# A minibinder for Trafficking protein particle complex subunit 2-like protein

The target was Trafficking protein particle complex subunit 2-like protein, from Fungi incertae sedis.

Target sequence: MNSEINCIALIGKQNNPLFIKNFSTSHPDLKYHYIAHTSIDVIEERISNGPKHLDLYLGLLYAMEDLAVYGYVTNTRVKLVVVVSVTDGTIRDADMKALFRRIHSAYVSNVCNPFYNMDSQKSIQSKAFSRTIEAIGLNARATLDI

Starting minibinder: DEVEELFEEFLRFMKKFLDRIEFRKFARELRKEYKKNEEEVRKNAGNKNYLYWLFFKLAKKAKRKVRRQ

Predicted starting complex, target first:
């Protein structure tokens, strides 16, 4: 897979920003904030229009000229968004599901931390969490092109 | 003024998605929303992620108001 992970975003139950990481130098941070915010509307439309959507993985939410945006929603209505650059490869659903499951697992580990503040208004400030997300994004770029 | 600079950056970003006439109407409405919410903006100075999020929320309102005109 020649695609690169450009951004990983987590959005709270109340549609508040929990975490956003821009891995790329090709677009400014504000672009990925725009994409994350737009993704909320798409995710909520999918949820309301899909009574059979029992799967947490939503797949491709939408695409741009050089970017594809994928979505995932947890049982607690936390929204996960992954933005990838698309060059000449097709990203398999299995690979994206695995990526989202790793991000979800990192989120769960952070929330289950006894020092974690469950206030939905607060962003995730854990450096350990940030390093885990960075590792996930970088590892996906390094190991996925088979 | 850090929050004003961040808001102007947001406006410059939004300009890319609208033609000249639409942007002028949008910017007028967005500045009204910013003024209405300035206390919340300044209370959250230093939290860029929250402020960008707030600006997009206000932008959605501003776009709806422009479309009604």
């Amino acid at each position: 897979m020649n695609s690169e992970i450009n951004c990983i975003a987590l959005i709270g139950k109340q549609n508040n920003p929990l975490f956003i990481k821009n891995f790329s130098t090709s677009h400014p941070d504000l672009k990925y904030h725009y994409i994350a915010h737009t993704s909320i509307d798409v995710i909520e439309e999918r949820i309301s229009n899909g009574p059979k959507h029992l799967d947490l993985y939503l797949g491709l939410l939408y695409a741009m000229e050089d970017l594809a945006v994928y979505g995932y929603v947890t049982n607690t209505r936390v929204k996960l968004v992954v933005v990838v650059s698309v060059t000449d490869g097709t990203i398999r659903d299995a690979d994206m599901k695995a990526l989202f499951r790793r991000i979800h697992s990192a989120y769960v580990s952070n929330v289950c931390n006894p020092f974690y503040n469950m206030d939905s208004q607060k962003s995730i400030q854990s450096k350990a969490f940030s390093r885990t997300i960075e590792a996930i994004g970088l590892n996906a770029r390094a190991t996925l092109d088979i | 003024d850090e929050v004003e600079e961040l808001f102007e950056e947001f406006l410059r970003f939004m300009k890319k998605f609208l033609d000249r006439i639409e942007f002028r109407k949008f910017a007028r409405e967005l500045r009204k929303e910013y003024k209405k919410n300035e206390e919340e903006v300044r209370k959250n100075a230093g939290n860029k992620n929250y402020l960008y999020w707030l600006f997009f929320k206000l932008a959605k309102k501003a776009k709806r108001k422009v479309r009604r005109q």

Every structure and effect on binding described here was computed, not measured.

## The target's Asn15–Pro17 loop, Tyr34 and Asp41

Step 1 introduced F17M/W53Y, in binder helices 1 and 3, and gave a better predicted binder, which became the reference. The starting design could not be placed reliably on the target, whereas now Met17 rested against target Tyr34 and Tyr53 lay along the target's Asn15, Asn16 and Pro17. A flexible methionine or a smaller aromatic ring may have fitted more easily, but neither mutation was tested alone.

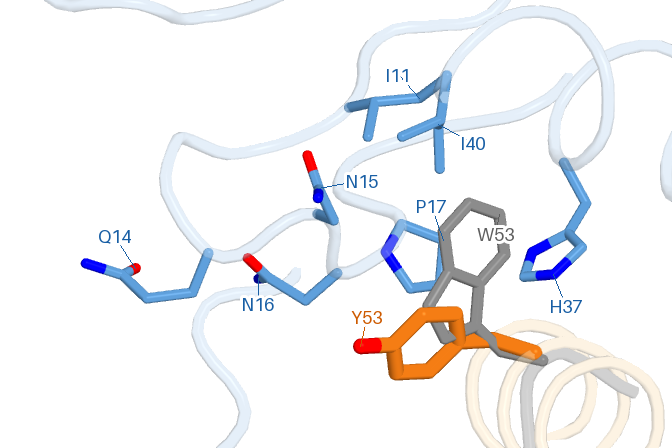
W53Y near target Asn15, Asn16 and Pro17, with the old side chain in gray, the new one in orange and target residues in blue. Each close-up shows one of several predicted models, with close polar atoms joined by dashes; the text goes by what most predictions agree on, which may be fewer bonds.

In step 2, K60R on helix 3 decreased predicted affinity and was dropped. Like the lysine, Arg60 formed a salt bridge with target Asp41, but binder Tyr53 lost contact with target Asn15. The broader guanidinium group may have shifted the helix, so matching the charge was apparently not the only requirement.

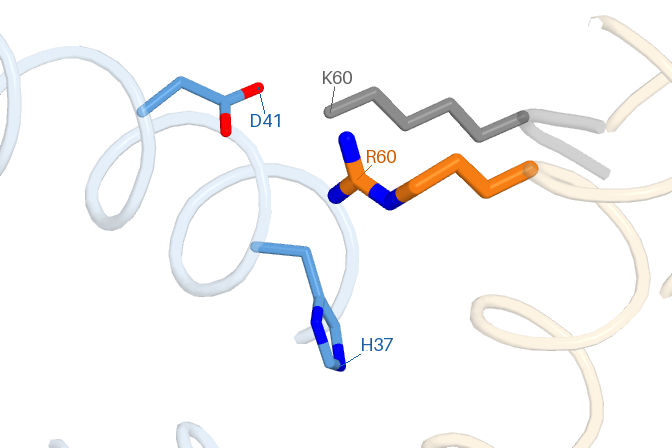
K60R beside target His37 and Asp41.

Step 3, F13I/N49S, was expected to be a much weaker binder and was discarded. In the reference, Phe13 on helix 1 sat against target Leu30, Lys31 and Tyr34, while Asn49 on helix 3 touched target His33 and hydrogen-bonded to it. The variant had no dependable binding mode. Trading a broad ring for a branched side chain was a plausible cause, though this step could not separate the mutations.

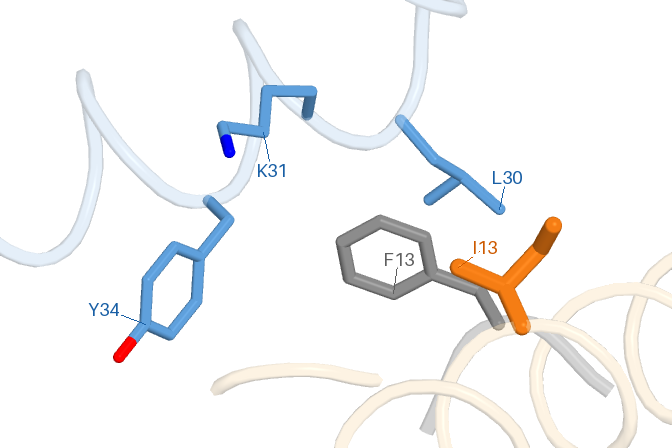
F13I superimposed on the reference pose, with target Leu30, Lys31 and Tyr34.

Step 4 tried F13Y alone, which was expected to hurt. Tyr13 still reached target Leu30, Lys31 and Tyr34, so no missing contact explained the result. The added hydroxyl may have been costly to bury against a largely nonpolar surface. Phe13 stayed.

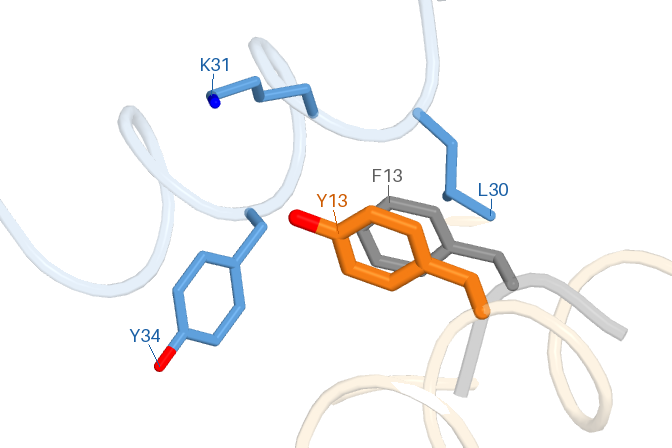
F13Y among target Leu30, Lys31 and Tyr34.

With F13W in step 5, the design was a poorer predicted binder, and the reference stood. The fit of Phe13 against target Leu30, Lys31 and Tyr34 gave way to an uncertain placement of the whole binder. Taken with the tyrosine result, this suggested a site suited to a plain phenyl ring, with little tolerance for extra bulk or polarity.

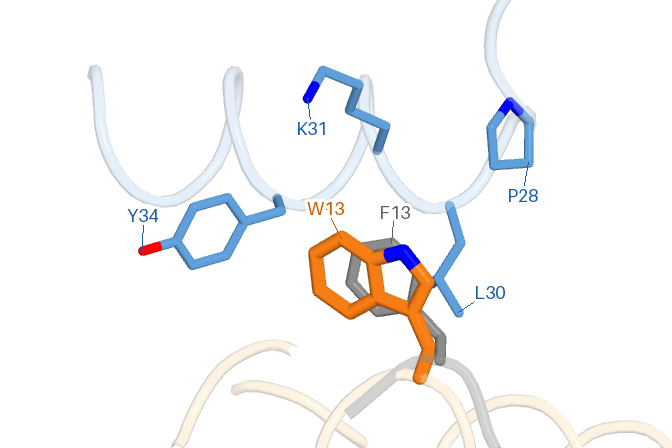
F13W with target Pro28, Leu30, Lys31 and Tyr34.

Step 6 made Y53V, and predicted affinity decreased sharply. Tyr53 had covered the target loop from Asn15 to Pro17; with valine, no convincing complex emerged. Aromatic rings often stack well on proline and flat amide groups, and valine probably lacked the reach and surface to substitute. Tyr53 was retained.

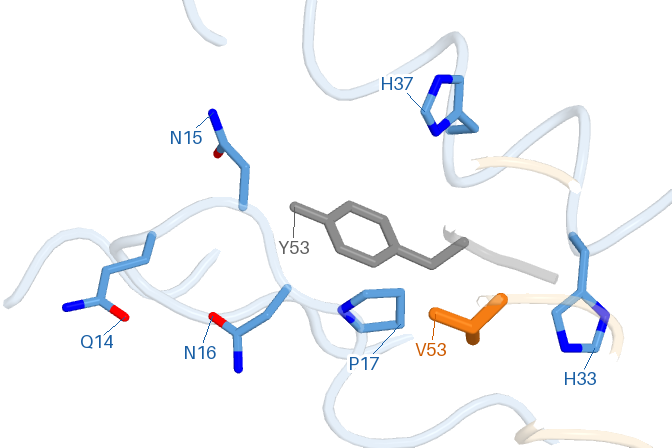
Y53V by the target's Gln14–Pro17 loop, His33 and His37.

## The target's helical face from Asp29 to Asp41

Step 7 combined F10V/F56L, was expected to be a stronger binder, and became the reference. Val10 on helix 1 kept the contact with target Leu30, and Leu56 on helix 3 nestled among target Leu30, His33, Tyr34 and His37, as Phe56 had. The unchanged partners left the gain unexplained. Smaller hydrophobic side chains may have let the helices settle more comfortably, but the credit belonged to the pair.

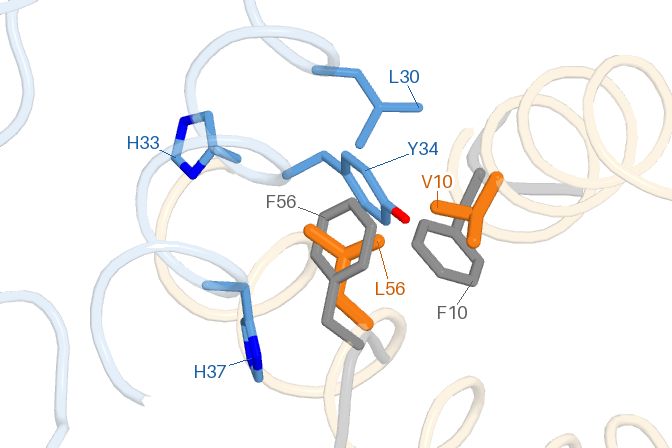
F10V/F56L facing target Leu30, His33, Tyr34 and His37.

In step 8, M17R/K60R gave a far poorer predicted binder and was set aside. Arg60 preserved the salt bridge to target Asp41, but Arg17 only grazed target Tyr34, where methionine had packed. The loss exceeded that of K60R alone, hinting that a charge at position 17 added a penalty, although the reference had changed in between.

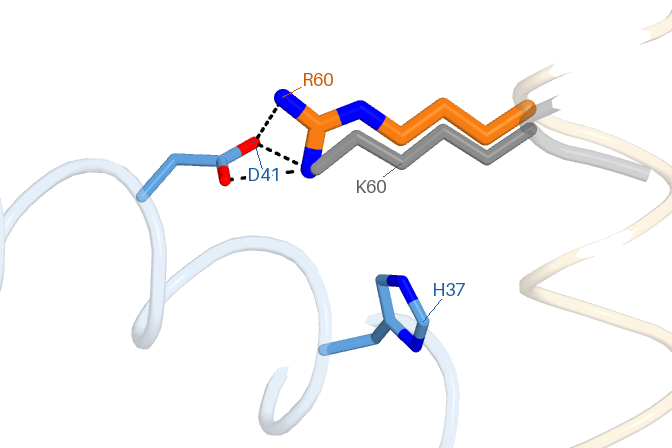
K60R, from the M17R/K60R pair, near target His37 and Asp41.

Step 9, K60Y, was expected to hurt considerably. The lysine's salt bridge with target Asp41 became a hydrogen bond from a neutral tyrosine. That pointed to a real benefit from positive charge opposite this aspartate, with lysine apparently delivering it in a better shape than arginine. Lys60 remained.

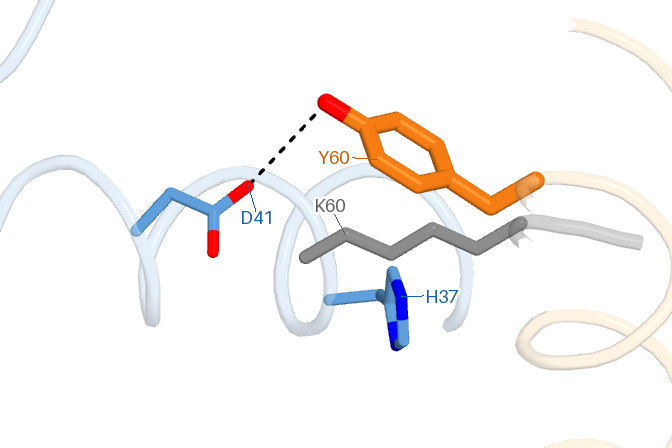
K60Y opposite target His37 and Asp41.

Step 10 placed K48I on helix 3, and predicted affinity decreased. Lys48 had only brushed target Asp29. Ile48 made no lasting contact with the target, although binder Tyr52 now leaned on Asp29. Opposite charges can attract without a close salt bridge, which may be why the lysine mattered. The mutation was not kept.

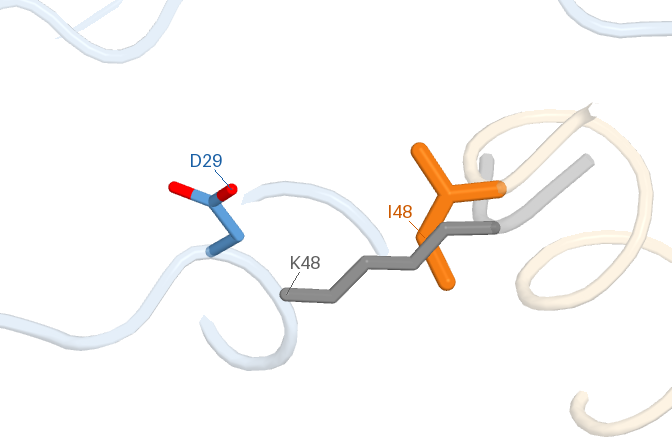
K48I near target Asp29.

The mutation in step 11, L56Q, was expected to give a much weaker binder and was rejected. Leu56 had occupied the middle of the patch formed by target Leu30, His33, Tyr34 and His37, and the glutamine variant could not be positioned with any certainty. Glutamine is similar in size, so the likely problem was burying a polar amide without suitable hydrogen-bond partners.

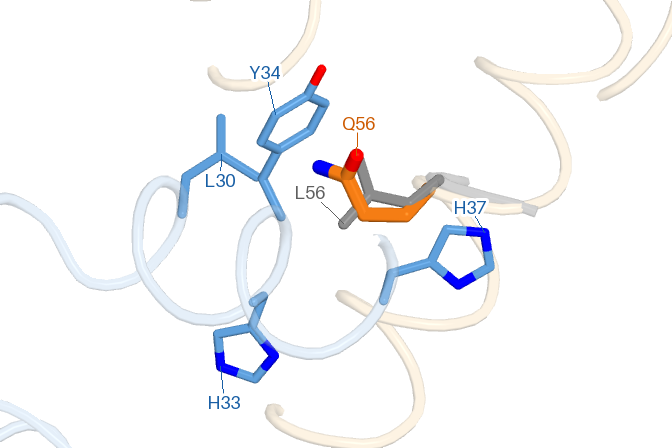
L56Q amid target Leu30, His33, Tyr34 and His37.

## Around target His33 and His37

Step 12 changed neighbors on helix 3 with Y52L/Y53H, producing a far poorer predicted binder. Tyr52 had lain against target Leu30 and His33, and Tyr53 against target Asn16 and Pro17. Without them the binding mode was unresolved. Both replacements offered less surface for packing, though their shares of the loss were unknown. The tyrosines stayed.

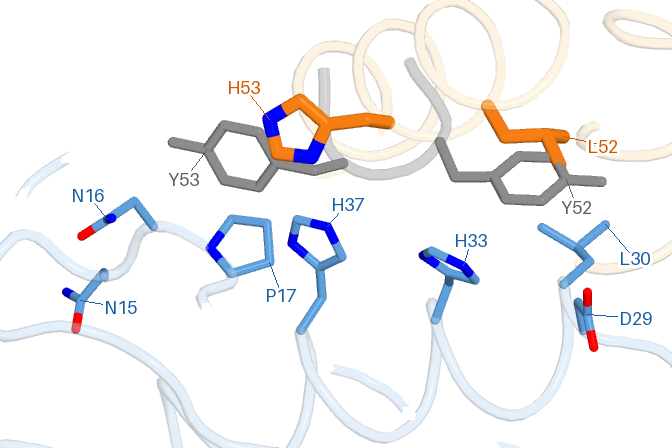
Y52L/Y53H with target Asn15, Asn16, Pro17, Leu30 and His33.

In step 13, N49S alone increased predicted affinity and was carried forward. Ser49 hydrogen-bonded to target His33 just as Asn49 had, so the contacts did not explain the gain; a shorter side chain may have made that bond with less strain. The result also pointed to F13I as the likely source of the loss in step 3, albeit on a different reference. A useful mutation can be hidden by its companion.

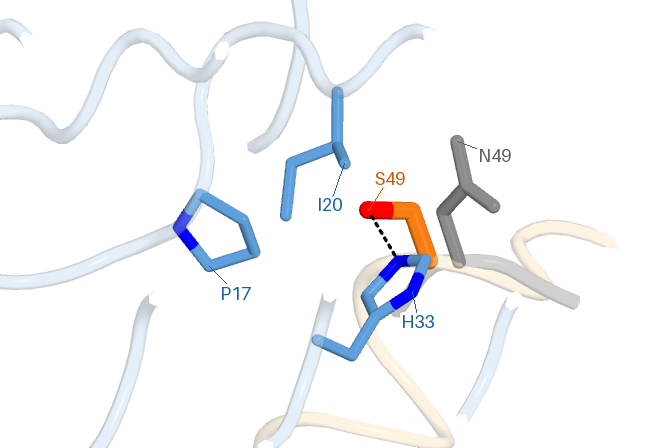
N49S near target Pro17, Ile20 and His33.

Step 14, L56M/K60I, was expected to hurt badly and went no further. The reference had Leu56 against target Leu30, His33, Tyr34 and His37 and Lys60 paired with target Asp41, while the variant found no trustworthy placement. Isoleucine cannot form a salt bridge, so the loss was consistent with K60Y, but the effect of methionine was not isolated.

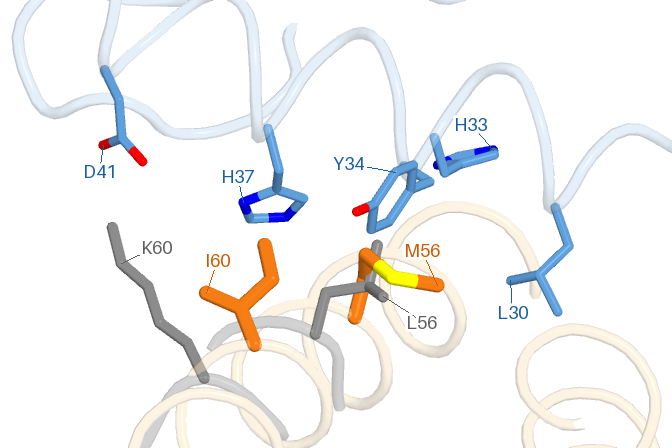
L56M/K60I along target Leu30, His33, Tyr34, His37 and Asp41.

## The interface rim and target Leu30

Step 15 made D19S in a binder loop, and predicted affinity was essentially unchanged. Neither aspartate nor serine engaged the target consistently, which fitted a position outside the interface. Binder Lys57 picked up a contact with target His37, to no evident benefit. The reference kept Asp19.

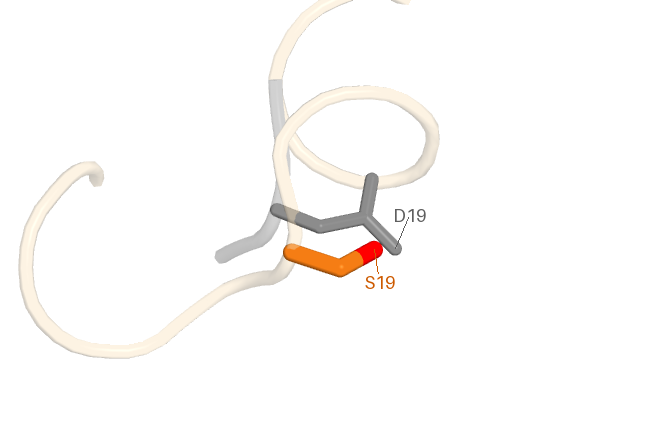
D19S, with no target residue near enough to be drawn.

In step 16, M14Y on helix 1 was expected to help, and it joined the reference. Met14 had made no persistent target contact, whereas Tyr14 just reached target Tyr34. So light a touch was a thin explanation. The ring may have extended the edge of the interface or steadied the binder's own helices.

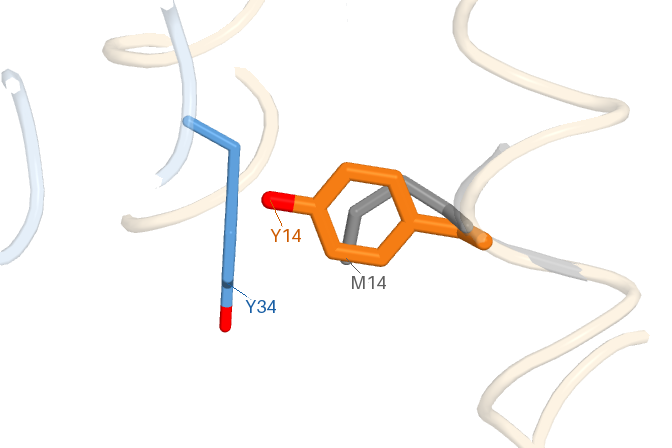
M14Y beside target Tyr34.

Step 17 tested Y52F, a poorer predicted binder that was not adopted. Phe52 met target Leu30 and His33 as Tyr52 had, so the contacts gave no reason for the difference. Only the hydroxyl was removed, suggesting that it helped orient the ring or suited a partly exposed position.

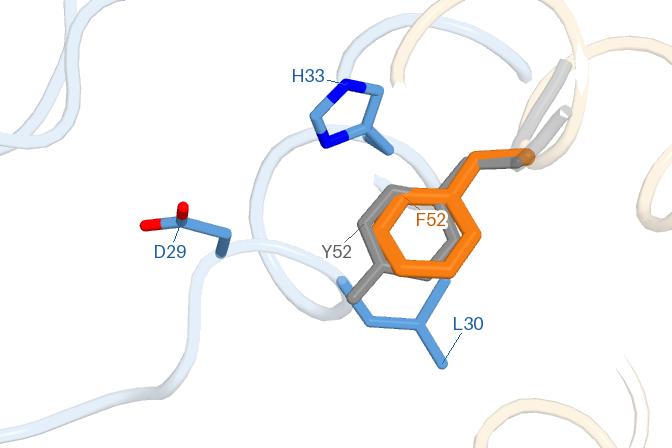
Y52F next to target Asp29, Leu30 and His33.

With E9A/Y53L in step 18, predicted affinity decreased greatly, and the reference was unchanged. Glu9 on helix 1 had rested on target Leu30, and Tyr53 on target Asn15, Asn16 and Pro17. The variant had no well-defined position on the target. This echoed Y53V, another aliphatic replacement of that ring, although shortening Glu9 could also have contributed.

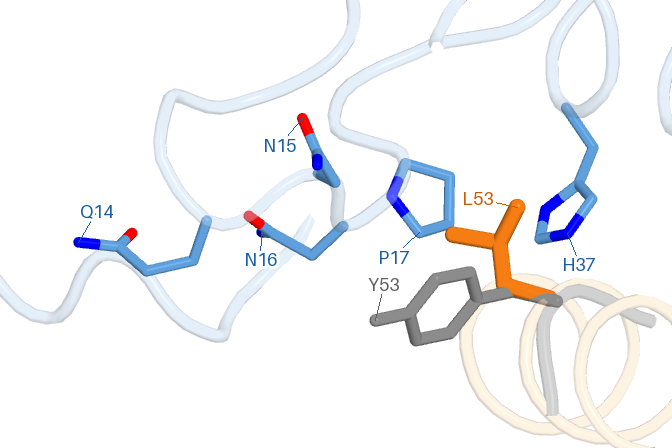
Y53L superimposed on the reference pose, by the target's Gln14–Pro17 loop and His37.

## The whole interface

The best design was the reference from step 16, carrying F10V/M14Y/F17M/N49S/W53Y/F56L. It was a far better predicted binder than the start, with a confidently modelled interface.

Final minibinder: DEVEELFEEVLRFYKKMLDRIEFRKFARELRKEYKKNEEEVRKNAGNKSYLYYLFLKLAKKAKRKVRRQ

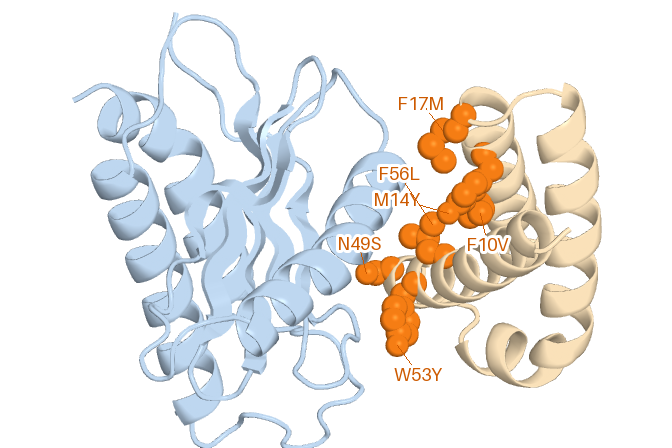
The final complex, with the target in pale blue, the binder in pale orange and side chains that differ from the start as orange spheres.

The predictions favored a binder whose helices 1 and 3 covered the target's Leu30, His33, Tyr34 and His37 with well-fitted, mostly nonpolar side chains. On the binder, that meant a plain phenyl ring at 13 and leucine at 56, flanked by Val10 and Met17, with Tyr14 at the rim. Tyrosine was preferred at 52, against target Leu30 and His33, and at 53, across the target's Asn15–Pro17 loop. The favored polar partners were a small serine at 49 for target His33 and lysines at 60 for target Asp41 and at 48 near target Asp29. Binder Glu9, Tyr50 and Lys57 also touched target Leu30, Pro17 and His37, respectively, but were never varied alone.

The predictions disfavored a larger ring at 13, a polar amide at 56, loss of the ring at 53 or the hydroxyl at 52, and neutral replacements for the lysines at 48 and 60. Even arginine fell short at 60. Isoleucine at 13 and arginine at 17 also looked unfavorable, though only on the evidence of paired mutations.